Nanobody substitutions at a loop-and-helix site on phosphoglycerate mutase

The most distinctive residue of this site is a tryptophan, a broad aromatic surface on a helix of bacterial phosphoglycerate mutase (2,3-diphosphoglycerate-dependent). The structures and binding outcomes described here are all calculated, none measured, so whether any of these nanobodies really binds is unknown.

Target sequence: MSKLFIMRHAESEANQKNLLAGHQDFPLSAKGIADAESLAQLFLQNHAPPIAYCSPLVRALQTARPFVIPRPVPLIIDRRLIEQDIGIFAGKSYEDVEGDPLYEKDRTKRWDWLPPQGESYRMIAVRLTSFFKSLPADGPDCLVITHAVTMRVMSGLLNNTLPEYPSSIPKNGEIWEVDFHGLENIPSIKSLQFDSFAYMNSRA

Starting nanobody sequence: QVQLVESGGGLVQPGGRLRLSCAASGFTFSSSRMQWYRQSPGTERELVAAILLAIDSTDYGDSVKGRFTISRDNAKTTVYLEMNSLKPEDTATYYCSARVRRERYWGRGTQVTVSS

Folding the sequences together gives this model.
């Protein structure tokens, strides 16, 4: 068994502006940078994973820096951890997409819904399955820095509920502690709490 | 409530073929993980093959890779194990297993005997 610490990146400029980012490479906001530094200080008081995996998007890389540089530990960029490709909706506001007939608002249909030029939740589940299979069941503890929809699909995969829509959205900077023992086993998952940190909800 | 019924076992010569079936009922088939395990007398159960039905992700035990294939039929809520190039070492009771949410369920098993 190894502990995986799975984290949604801190607040990005897209989150701040209520935009769907997808694969558009929005950086962290000034608040997101400060929050990532604060979370890293709090997290590292009690946890020291010797390796980190990170989405290639800049907002994830910026979130990772304060967790990995001070010690330092290897940071492995893994494309399987990238956010949902939302295709033609990337960069649009949630207001703009609410009226678009191509945007799937019915959560029960999201599993196979393919945004034009994008990817479905099923496709995300495929690449995440590949990621978890590449981790040894008794390997080192890991930090994994990724995105909201990706973590939502991870929770469905780890809890064995797919293709049901995974209902909870992780907050920016939220960290899940996962007692991972391979995909054959159902892990315990808990959200880490830090008394001196105020999380911020944003849409995914 | 959950039922797993294996069939298709029997006696076969080395190099032969068999197809095992596991008919499943009492749960949502498409959201489960299905497995085949096997056990010989005096040994622990070992994983033979697994399938994650939501995405058709398959895994195999090292001793059966390339010889065995797991597959499914959603309409019949049935999982299959196609066994080729059978060896005396494959002689065992084969069990179907389902993991439904956090619970694991077992069938009663079917015997496969490979002997000359």
């Amino acid at each position: 068994m190894s502990k995986l610490f799975i984290m949604r990146h801190a607040e990005s400029e897209a989150n701040q502006k209520n935009l769907l980012a997808g694969h558009q490479d929005f950086p962290l906001s000034a608040k997101g940078i400060a929050d990532a530094e604060s979370l890293a200080q709090l997290f590292l008081q009690n946890h020291a994973p010797p390796i980190a995996y990170c989405s290639p998007l800049v907002r994830a890389l910026q979130t990772a820096r304060p967790f990995v540089i001070p010690r330092p530990v290897p940071l492995i960029i893994d494309r399987r951890l990238i956010e949902q490709d939302i295709g033609i909706f990337a960069g649009k506001s949630y207001e703009d997409v609410e009226g678009d007939p191509l945007y799937e608002k019915d959560r029960t249909k999201r599993w196979d819904w393919l945004p034009p030029q994008g990817e479905s939740y099923r496709m995300i589940a495929v690449r995440l399955t590949s990621f978890f299979k590449s981790l040894p069941a008794d390997g080192p503890d890991c930090l994994v820095i990724t995105h909201a929809v990706t973590m939502r699909v991870m929770s469905g995969l780890l809890n064995n509920t797919l293709p049901e829509y995974p209902s909870s959205i992780p907050k920016n900077g939220e960290i899940w502690e996962v007692d991972f023992h391979g995909l054959e086993n159902i892990p315990s998952i808990k959200s880490l709490q830090f008394d001196s940190f105020a999380y911020m909800n944003s849409r995914a | 409530q959950v039922q797993l019924v294996e069939s298709g076992g029997g006696l076969v010569q080395p190099g032969g073929r068999l197809r095992l079936s596991c008919a499943a009922s009492g749960f949502t088939f498409s959201s489960s993980r299905m497995q085949w395990y096997r056990q010989s007398p005096g040994t622990e159960r070992e994983l033979v093959a697994a399938i994650l039905l939501a995405i058709d992700s398959t895994d195999y035990g090292d001793s059966v890779k390339g010889r065995f294939t797991i597959s499914r039929d959603n309409a019949k809520t049935t999982v299959y194990l196609e066994m080729n190039s059978l060896k005396p070492e494959d002689t065992a009771t084969y069990y179907c297993s389902a993991r439904v949410r956090r619970e694991r369920y077992w069938g009663r098993g079917t015997q496969v005997t490979v002997s000359s």

Numbering runs sequentially along each chain, without an antibody scheme. The target tryptophan is Trp111. Near it lie the helix residues Arg122, Ala125, Val126, Thr129 and Lys133, and two loop stretches, Asn160 to Glu164 and Leu183 to Ser188. The site therefore mixes greasy patches with a basic lysine and two acidic residues, Glu164 and Glu184. Each mutant below is compared with the reference, the best design so far, which at first is the starting nanobody.

The first mutant carries A54I, in CDR2. In the reference, Ala54 packs against target Trp111 and Leu162, and its backbone hydrogen-bonds to Arg122. The mutant is predicted to improve binding and becomes the reference. Ile54 keeps the Trp111 contact and the backbone bond, and now meets Pro163 instead of Leu162. The larger nonpolar side chain probably suits this greasy patch better than alanine does.

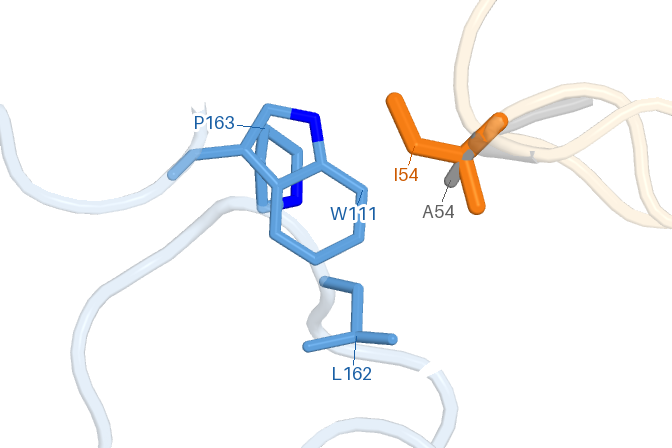
Close-up of A54I, with the old side chain in gray, the new one in orange and target residues Trp111, Leu162 and Pro163 in blue. Throughout, dashed lines are the polar contacts of just the one model drawn; the discussion ignores those that don't recur across predictions.

The next mutant combines L52F in CDR2 with R99K + R101K in CDR3. Leu52 makes only slight contact with target Thr129 and Leu157. Arg99 bonds to Asn160 through its backbone and to the backbone of Glu184 through its side chain, and rests on Ile186; Arg101 has a backbone bond to Asn160 and a salt bridge with Glu164. This mutant scores below the reference, which stands. Phe52 packs against Leu157, but Lys99 retains only Ile186 and Lys101 only its backbone bond. The lost polar contacts may outweigh the added aromatic one, though the three substitutions cannot be separated.

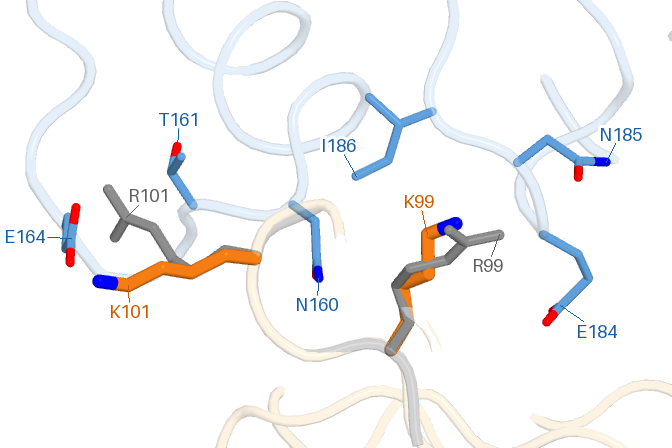
Close-up of R99K and R101K, with target residues Asn160, Thr161, Glu164, Glu184, Asn185 and Ile186.

S57E changes a CDR2 serine that hydrogen-bonds to target Lys133. Alone, this substitution makes the nanobody less likely to bind, by the model, and the reference is kept. Glu57 nonetheless forms a salt bridge with Lys133 and packs on Thr129, so the contacts do not explain the decline.

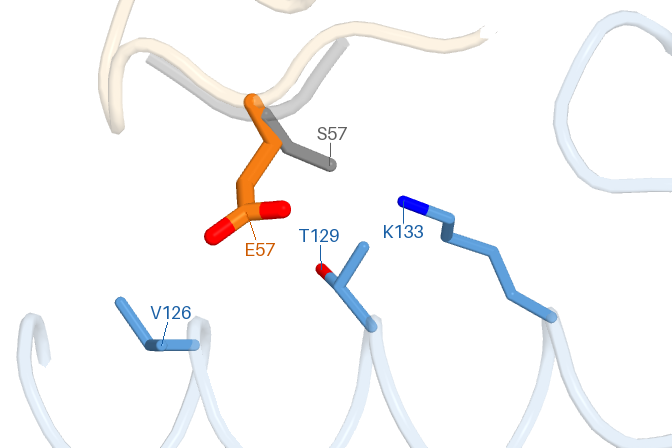
Close-up of S57E, with target residues Val126, Thr129 and Lys133.

S57D + R99H + R101V tries a shorter acid at the same CDR2 position, along with two CDR3 changes. The old residues are again Ser57, bonded to Lys133, and the two arginines that reach Asn160, Glu184, Ile186 and Glu164. The mutant scores level with the reference and is not carried forward. Asp57 gains a salt bridge with Lys133 and a contact with Thr129. His99 and Val101 keep their backbone bonds to Asn160, but uncharged Val101 cannot keep the salt bridge with Glu164. Elsewhere, binder Arg102 gains a bond to the backbone of Pro187, while Arg33 and Gln35 lose bonds to Asn160 and Glu184. These gains and losses may roughly cancel.

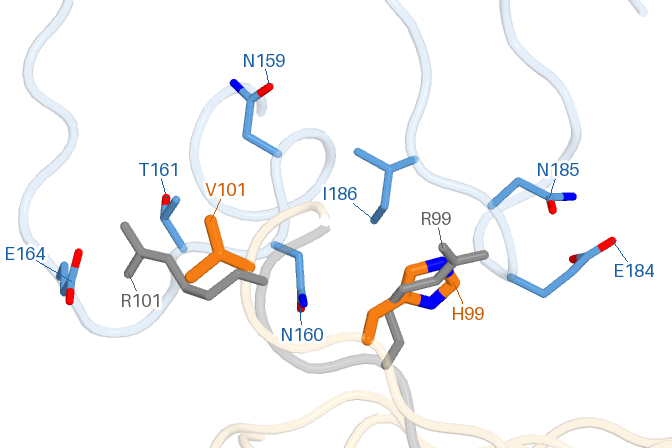
Close-up of R99H and R101V, with target residues Asn159, Asn160, Thr161, Glu164, Glu184, Asn185 and Ile186.

S57D returns with D59T, also in CDR2, and R99L in CDR3. Asp59 barely reaches Lys133 in the reference; Ser57 and Arg99 have the contacts already described. In silico, this mutant outperforms the reference and replaces it. Asp57 again pairs with Lys133 and touches Thr129, and Thr59 adds a hydrogen bond to the same lysine. Leu99 gives up the bond to the backbone of Glu184 but keeps its own backbone bond to Asn160 and its packing on Ile186, where a nonpolar side chain is a reasonable match. No single substitution can be credited.

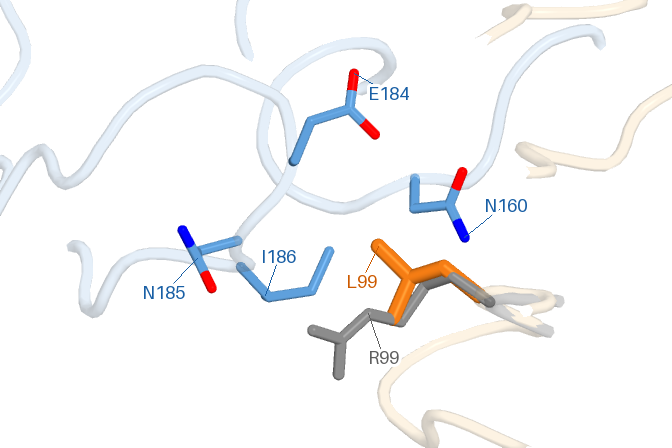
Close-up of R99L, with target residues Asn160, Glu184, Asn185 and Ile186.

S31G + S32A + E103T alters two CDR1 serines and a CDR3 glutamate. Ser31 only grazes target Leu162 and Pro163, while Ser32 and Glu103 have no lasting contact. The predicted result is essentially unchanged, and the reference stays. Gly31 grazes Asn160 and Leu162, and the other two new residues remain without a steady partner. Little contact is at stake, which may be why little changes.

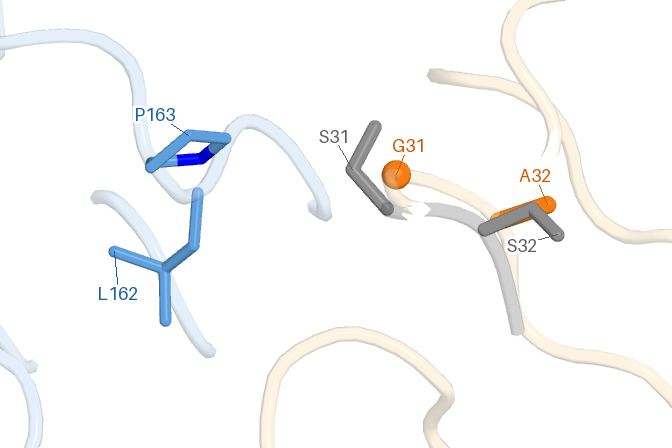
Close-up of S31G and S32A, with target residues Leu162 and Pro163.

R33F + Q35Y + L99Q reaches more engaged positions. Arg33, in CDR1, bonds to the backbones of target Leu157 and Leu183 and packs on Asn160. Gln35, also in CDR1, bonds to Glu184, and Leu99 rests on Ile186 while its backbone bonds to Asn160. The mutant scores far below the reference, which is retained. The model no longer settles on a credible placement, so there are no new contacts to interpret. Phenylalanine cannot form the side-chain hydrogen bonds of Arg33, a likely contributor, but the three changes are not isolated.

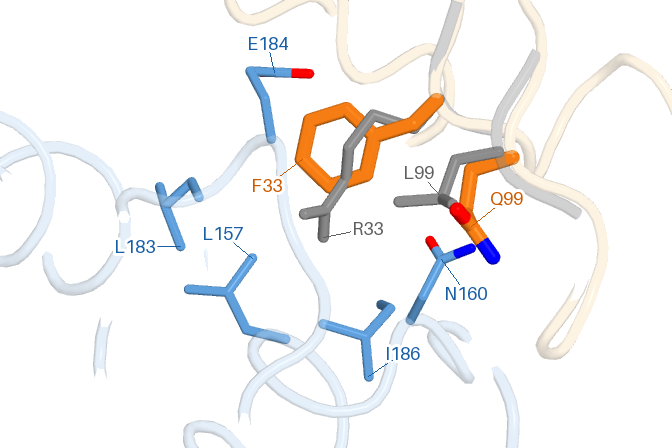
Close-up of R33F and L99Q, the variant laid onto the earlier design's pose, with target residues Leu157, Asn160, Leu183, Glu184 and Ile186.

A50P + L52A + I54L rewrites part of CDR2. Ala50 packs on target Glu184, Leu52 lightly touches Thr129 and Leu157, and Ile54 covers Trp111 and Pro163 with a backbone bond to Arg122. Binding is predicted to be greatly impaired, and the reference remains. Again the computed complex is not reliable enough to read contacts from. Proline's rigidity may disturb the loop, though the other two substitutions could share the blame.

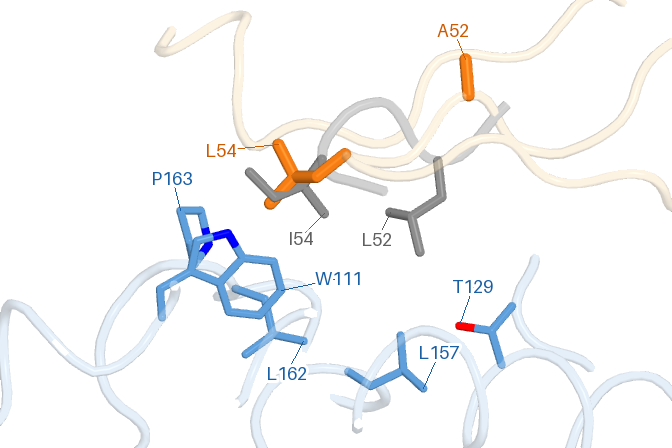
Close-up of I54L and L52A, with target residues Trp111, Thr129, Leu157, Leu162 and Pro163.

E103T is now made alone, at a CDR3 position where Glu103 has no steady target contact. The mutant and the reference are predicted to bind about equally well, so nothing is carried forward. Thr103 finds no lasting partner either, which fits a position facing little of the target.

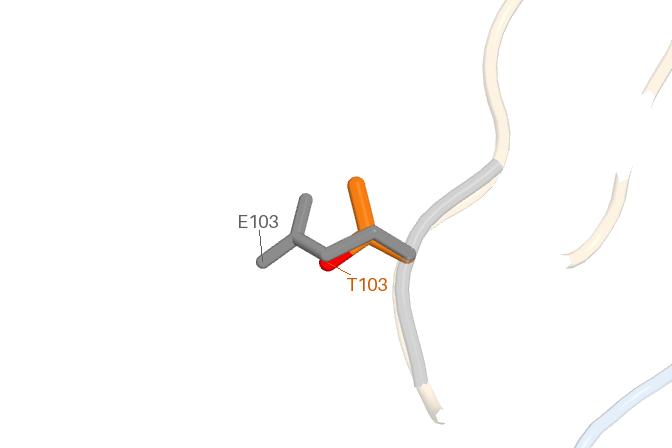
Close-up of E103T, where no target residue is near enough to be drawn.

R33N + D57S + T58G changes one CDR1 and two CDR2 residues. Arg33 holds the backbones of Leu157 and Leu183 and packs on Asn160; Asp57 pairs with Lys133 and packs on Thr129; Thr58 bonds to Lys133 through its backbone. The mutant underperforms in silico, and the reference stands. Asn33 keeps only the bond to the backbone of Leu183, Ser57 has a hydrogen bond in place of the salt bridge, and Gly58 preserves the backbone bond. Around them, Gln35 and Leu47 pack on Glu184 and Arg104 bonds to Asn185, but Ala50 leaves Glu184 and Thr59 loses Lys133. Loss of charge at 33 and 57 is a plausible reason, not an isolated one.

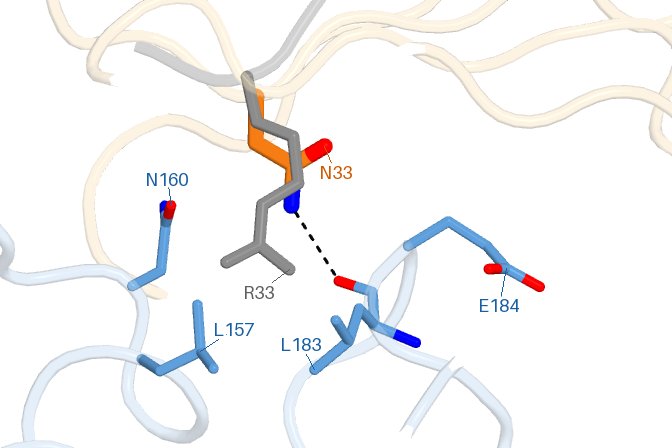
Close-up of R33N, with target residues Leu157, Asn160, Leu183 and Glu184.

I55L is a single substitution in CDR2, where Ile55 packs against target Trp111, Ala125, Val126 and Thr129. It makes no clear difference to predicted binding, and the reference is unchanged. Leu55 keeps all these neighbors except Thr129. The two side chains are alike in size and greasiness, which probably explains the tie.

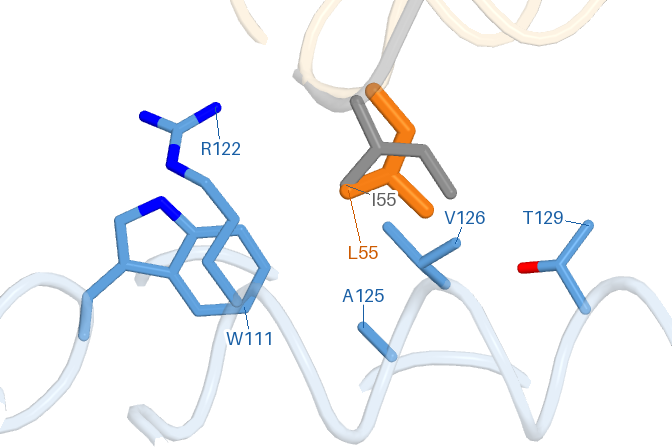
Close-up of I55L, with target residues Trp111, Arg122, Ala125, Val126 and Thr129.

R102S shortens a CDR3 side chain that bonds to target Asn159 and packs on Ile186. The mutant scores level with the reference, which is kept. Ser102 barely reaches Ile186 and loses the bond to Asn159, suggesting that those contacts add little to the prediction.

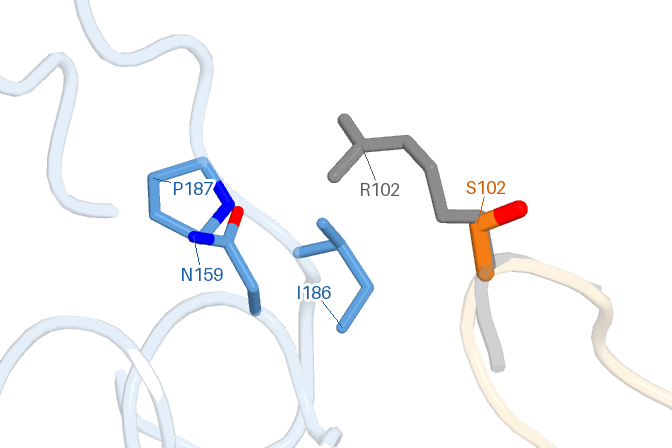
Close-up of R102S, with target residues Asn159, Ile186 and Pro187.

S30R + T58I + E103Q spans all three CDRs. Ser30 and Glu103 lack steady target contacts, and Thr58 offers its backbone bond to Lys133. This mutant is more likely to bind, by the model, and becomes the reference. Arg30 packs on Pro163, Ile58 keeps the backbone bond, and Gln103 just grazes Ile186. Arg33 now forms a salt bridge with Glu184 and packs on it and Leu183, while losing its bond to the backbone of Leu157. The backbones of Leu99 and Arg101 also lose their bonds to Asn160. The new charge pairing may help, but the gain belongs to the combination.

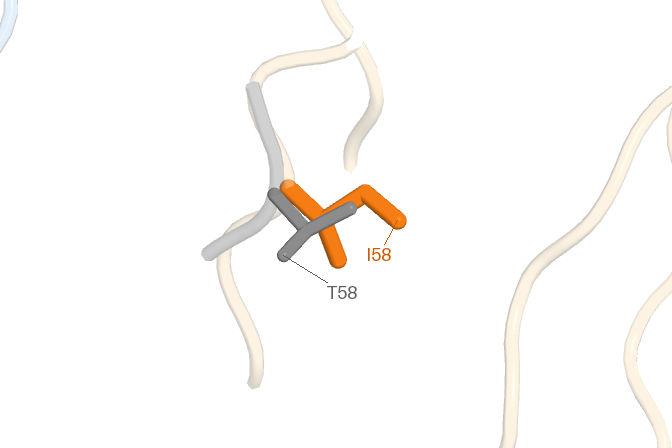
Close-up of T58I, where no target residue is near enough to be drawn.

R102K revisits the CDR3 arginine, which now bonds to target Asn159 and the backbone of Pro187 and packs on Asn159 and Ile186. Predicted binding holds steady, and the reference stays. Lys102 packs on Asn159 and shares a backbone-to-backbone bond with it, but loses Ile186 and Pro187; Ala50 also leaves Glu184. Keeping the positive charge may matter little here, since uncharged serine also ties.

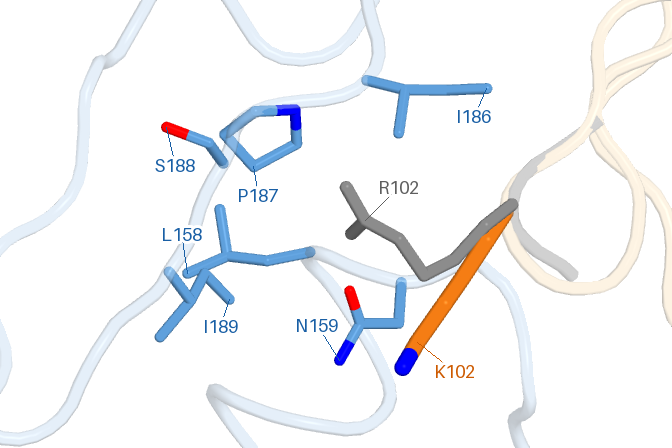
Close-up of R102K, with target residues Leu158, Asn159, Ile186, Pro187, Ser188 and Ile189.

R33P + I55M + D57R strikes three contact residues. Arg33 pairs with Glu184, packs on it and Leu183, and bonds to Asn160 and the backbone of Leu183. Ile55 packs on Trp111, Arg122, Ala125, Val126 and Thr129, and Asp57 pairs with Lys133 and packs on Thr129. The mutant scores far below the reference, which remains. No trustworthy arrangement emerges. Arg57 would place positive charge near Lys133, and Pro33 removes the charge that pairs with Glu184; either could contribute.

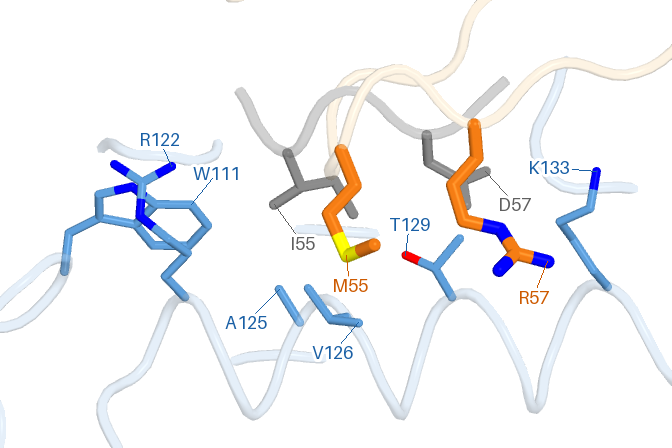
Close-up of I55M and D57R, with target residues Trp111, Arg122, Ala125, Val126, Thr129 and Lys133.

I58A trims the CDR2 isoleucine, whose backbone bonds to Lys133. This single substitution is predicted to impair binding, and the reference is kept. Ala58 retains the backbone bond, and Thr59 packs on Lys133. However, Arg33 loses its salt bridge and packing with Glu184 and its packing on Leu183, while regaining the bond to the backbone of Leu157; Leu99 regains its backbone bond to Asn160. The bulk of Ile58 may therefore act indirectly, by favoring the Arg33 pairing.

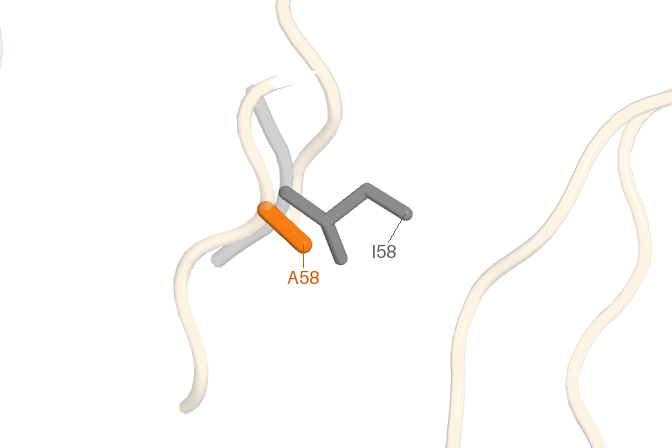
Close-up of I58A, where no target residue is near enough to be drawn.

The best design overall is the reference from S30R + T58I + E103Q, which also carries A54I, S57D, D59T and R99L. It scores far above the starting nanobody, and its predicted interface is confident.

Best nanobody sequence: QVQLVESGGGLVQPGGRLRLSCAASGFTFRSSRMQWYRQSPGTERELVAAILLIIDDITYGDSVKGRFTISRDNAKTTVYLEMNSLKPEDTATYYCSALVRRQRYWGRGTQVTVSS

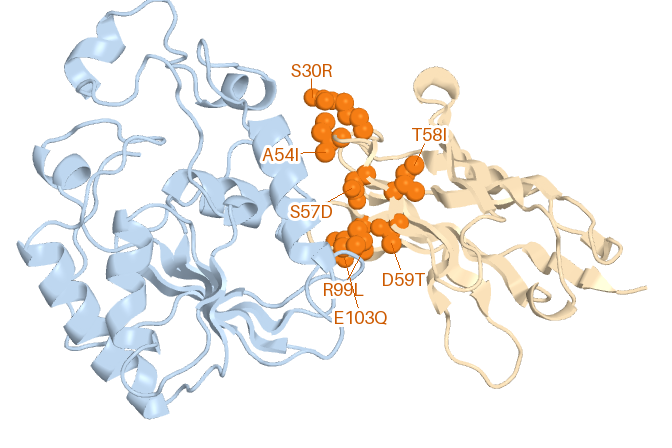
The whole final complex, with the target in pale blue, the binder in pale orange and the side chains that differ from the start as orange spheres.

For this target, the predictions favor a greasy CDR2 surface against Trp111. Isoleucine at 54 beats alanine on its own, and at 55 isoleucine and leucine are equivalent. Beside that surface, Lys133 appears to want a short acid: Asp57 occurs in the best design, though never tested alone, whereas Glu57 alone does worse despite forming the same salt bridge. Thr59 adds a hydrogen bond to Lys133, but its separate value is unknown.

Arg33 looks worth keeping for its contacts with Glu184 and the Leu183 backbone; phenylalanine, asparagine and proline there all appear in weaker mutants, always with other changes. Bulk at 58 is favored over alanine, while its advantage over threonine is not isolated. At 99, leucine suits the surface around Ile186 in the best design, with lysine and glutamine appearing only in weaker combinations. Arg101 can pair with Glu164, but a combination with valine there ties, so its importance is uncertain. Arg30 offers a contact with Pro163, also unproven alone.

Position 102 tolerates serine or lysine, and 103 tolerates threonine, so neither seems to carry the interface. The main things to avoid are loss of charge at 33, a longer acid or a positive charge at 57, and proline in the contacting loops, with the caution that the proline and positive-charge warnings rest on combined substitutions.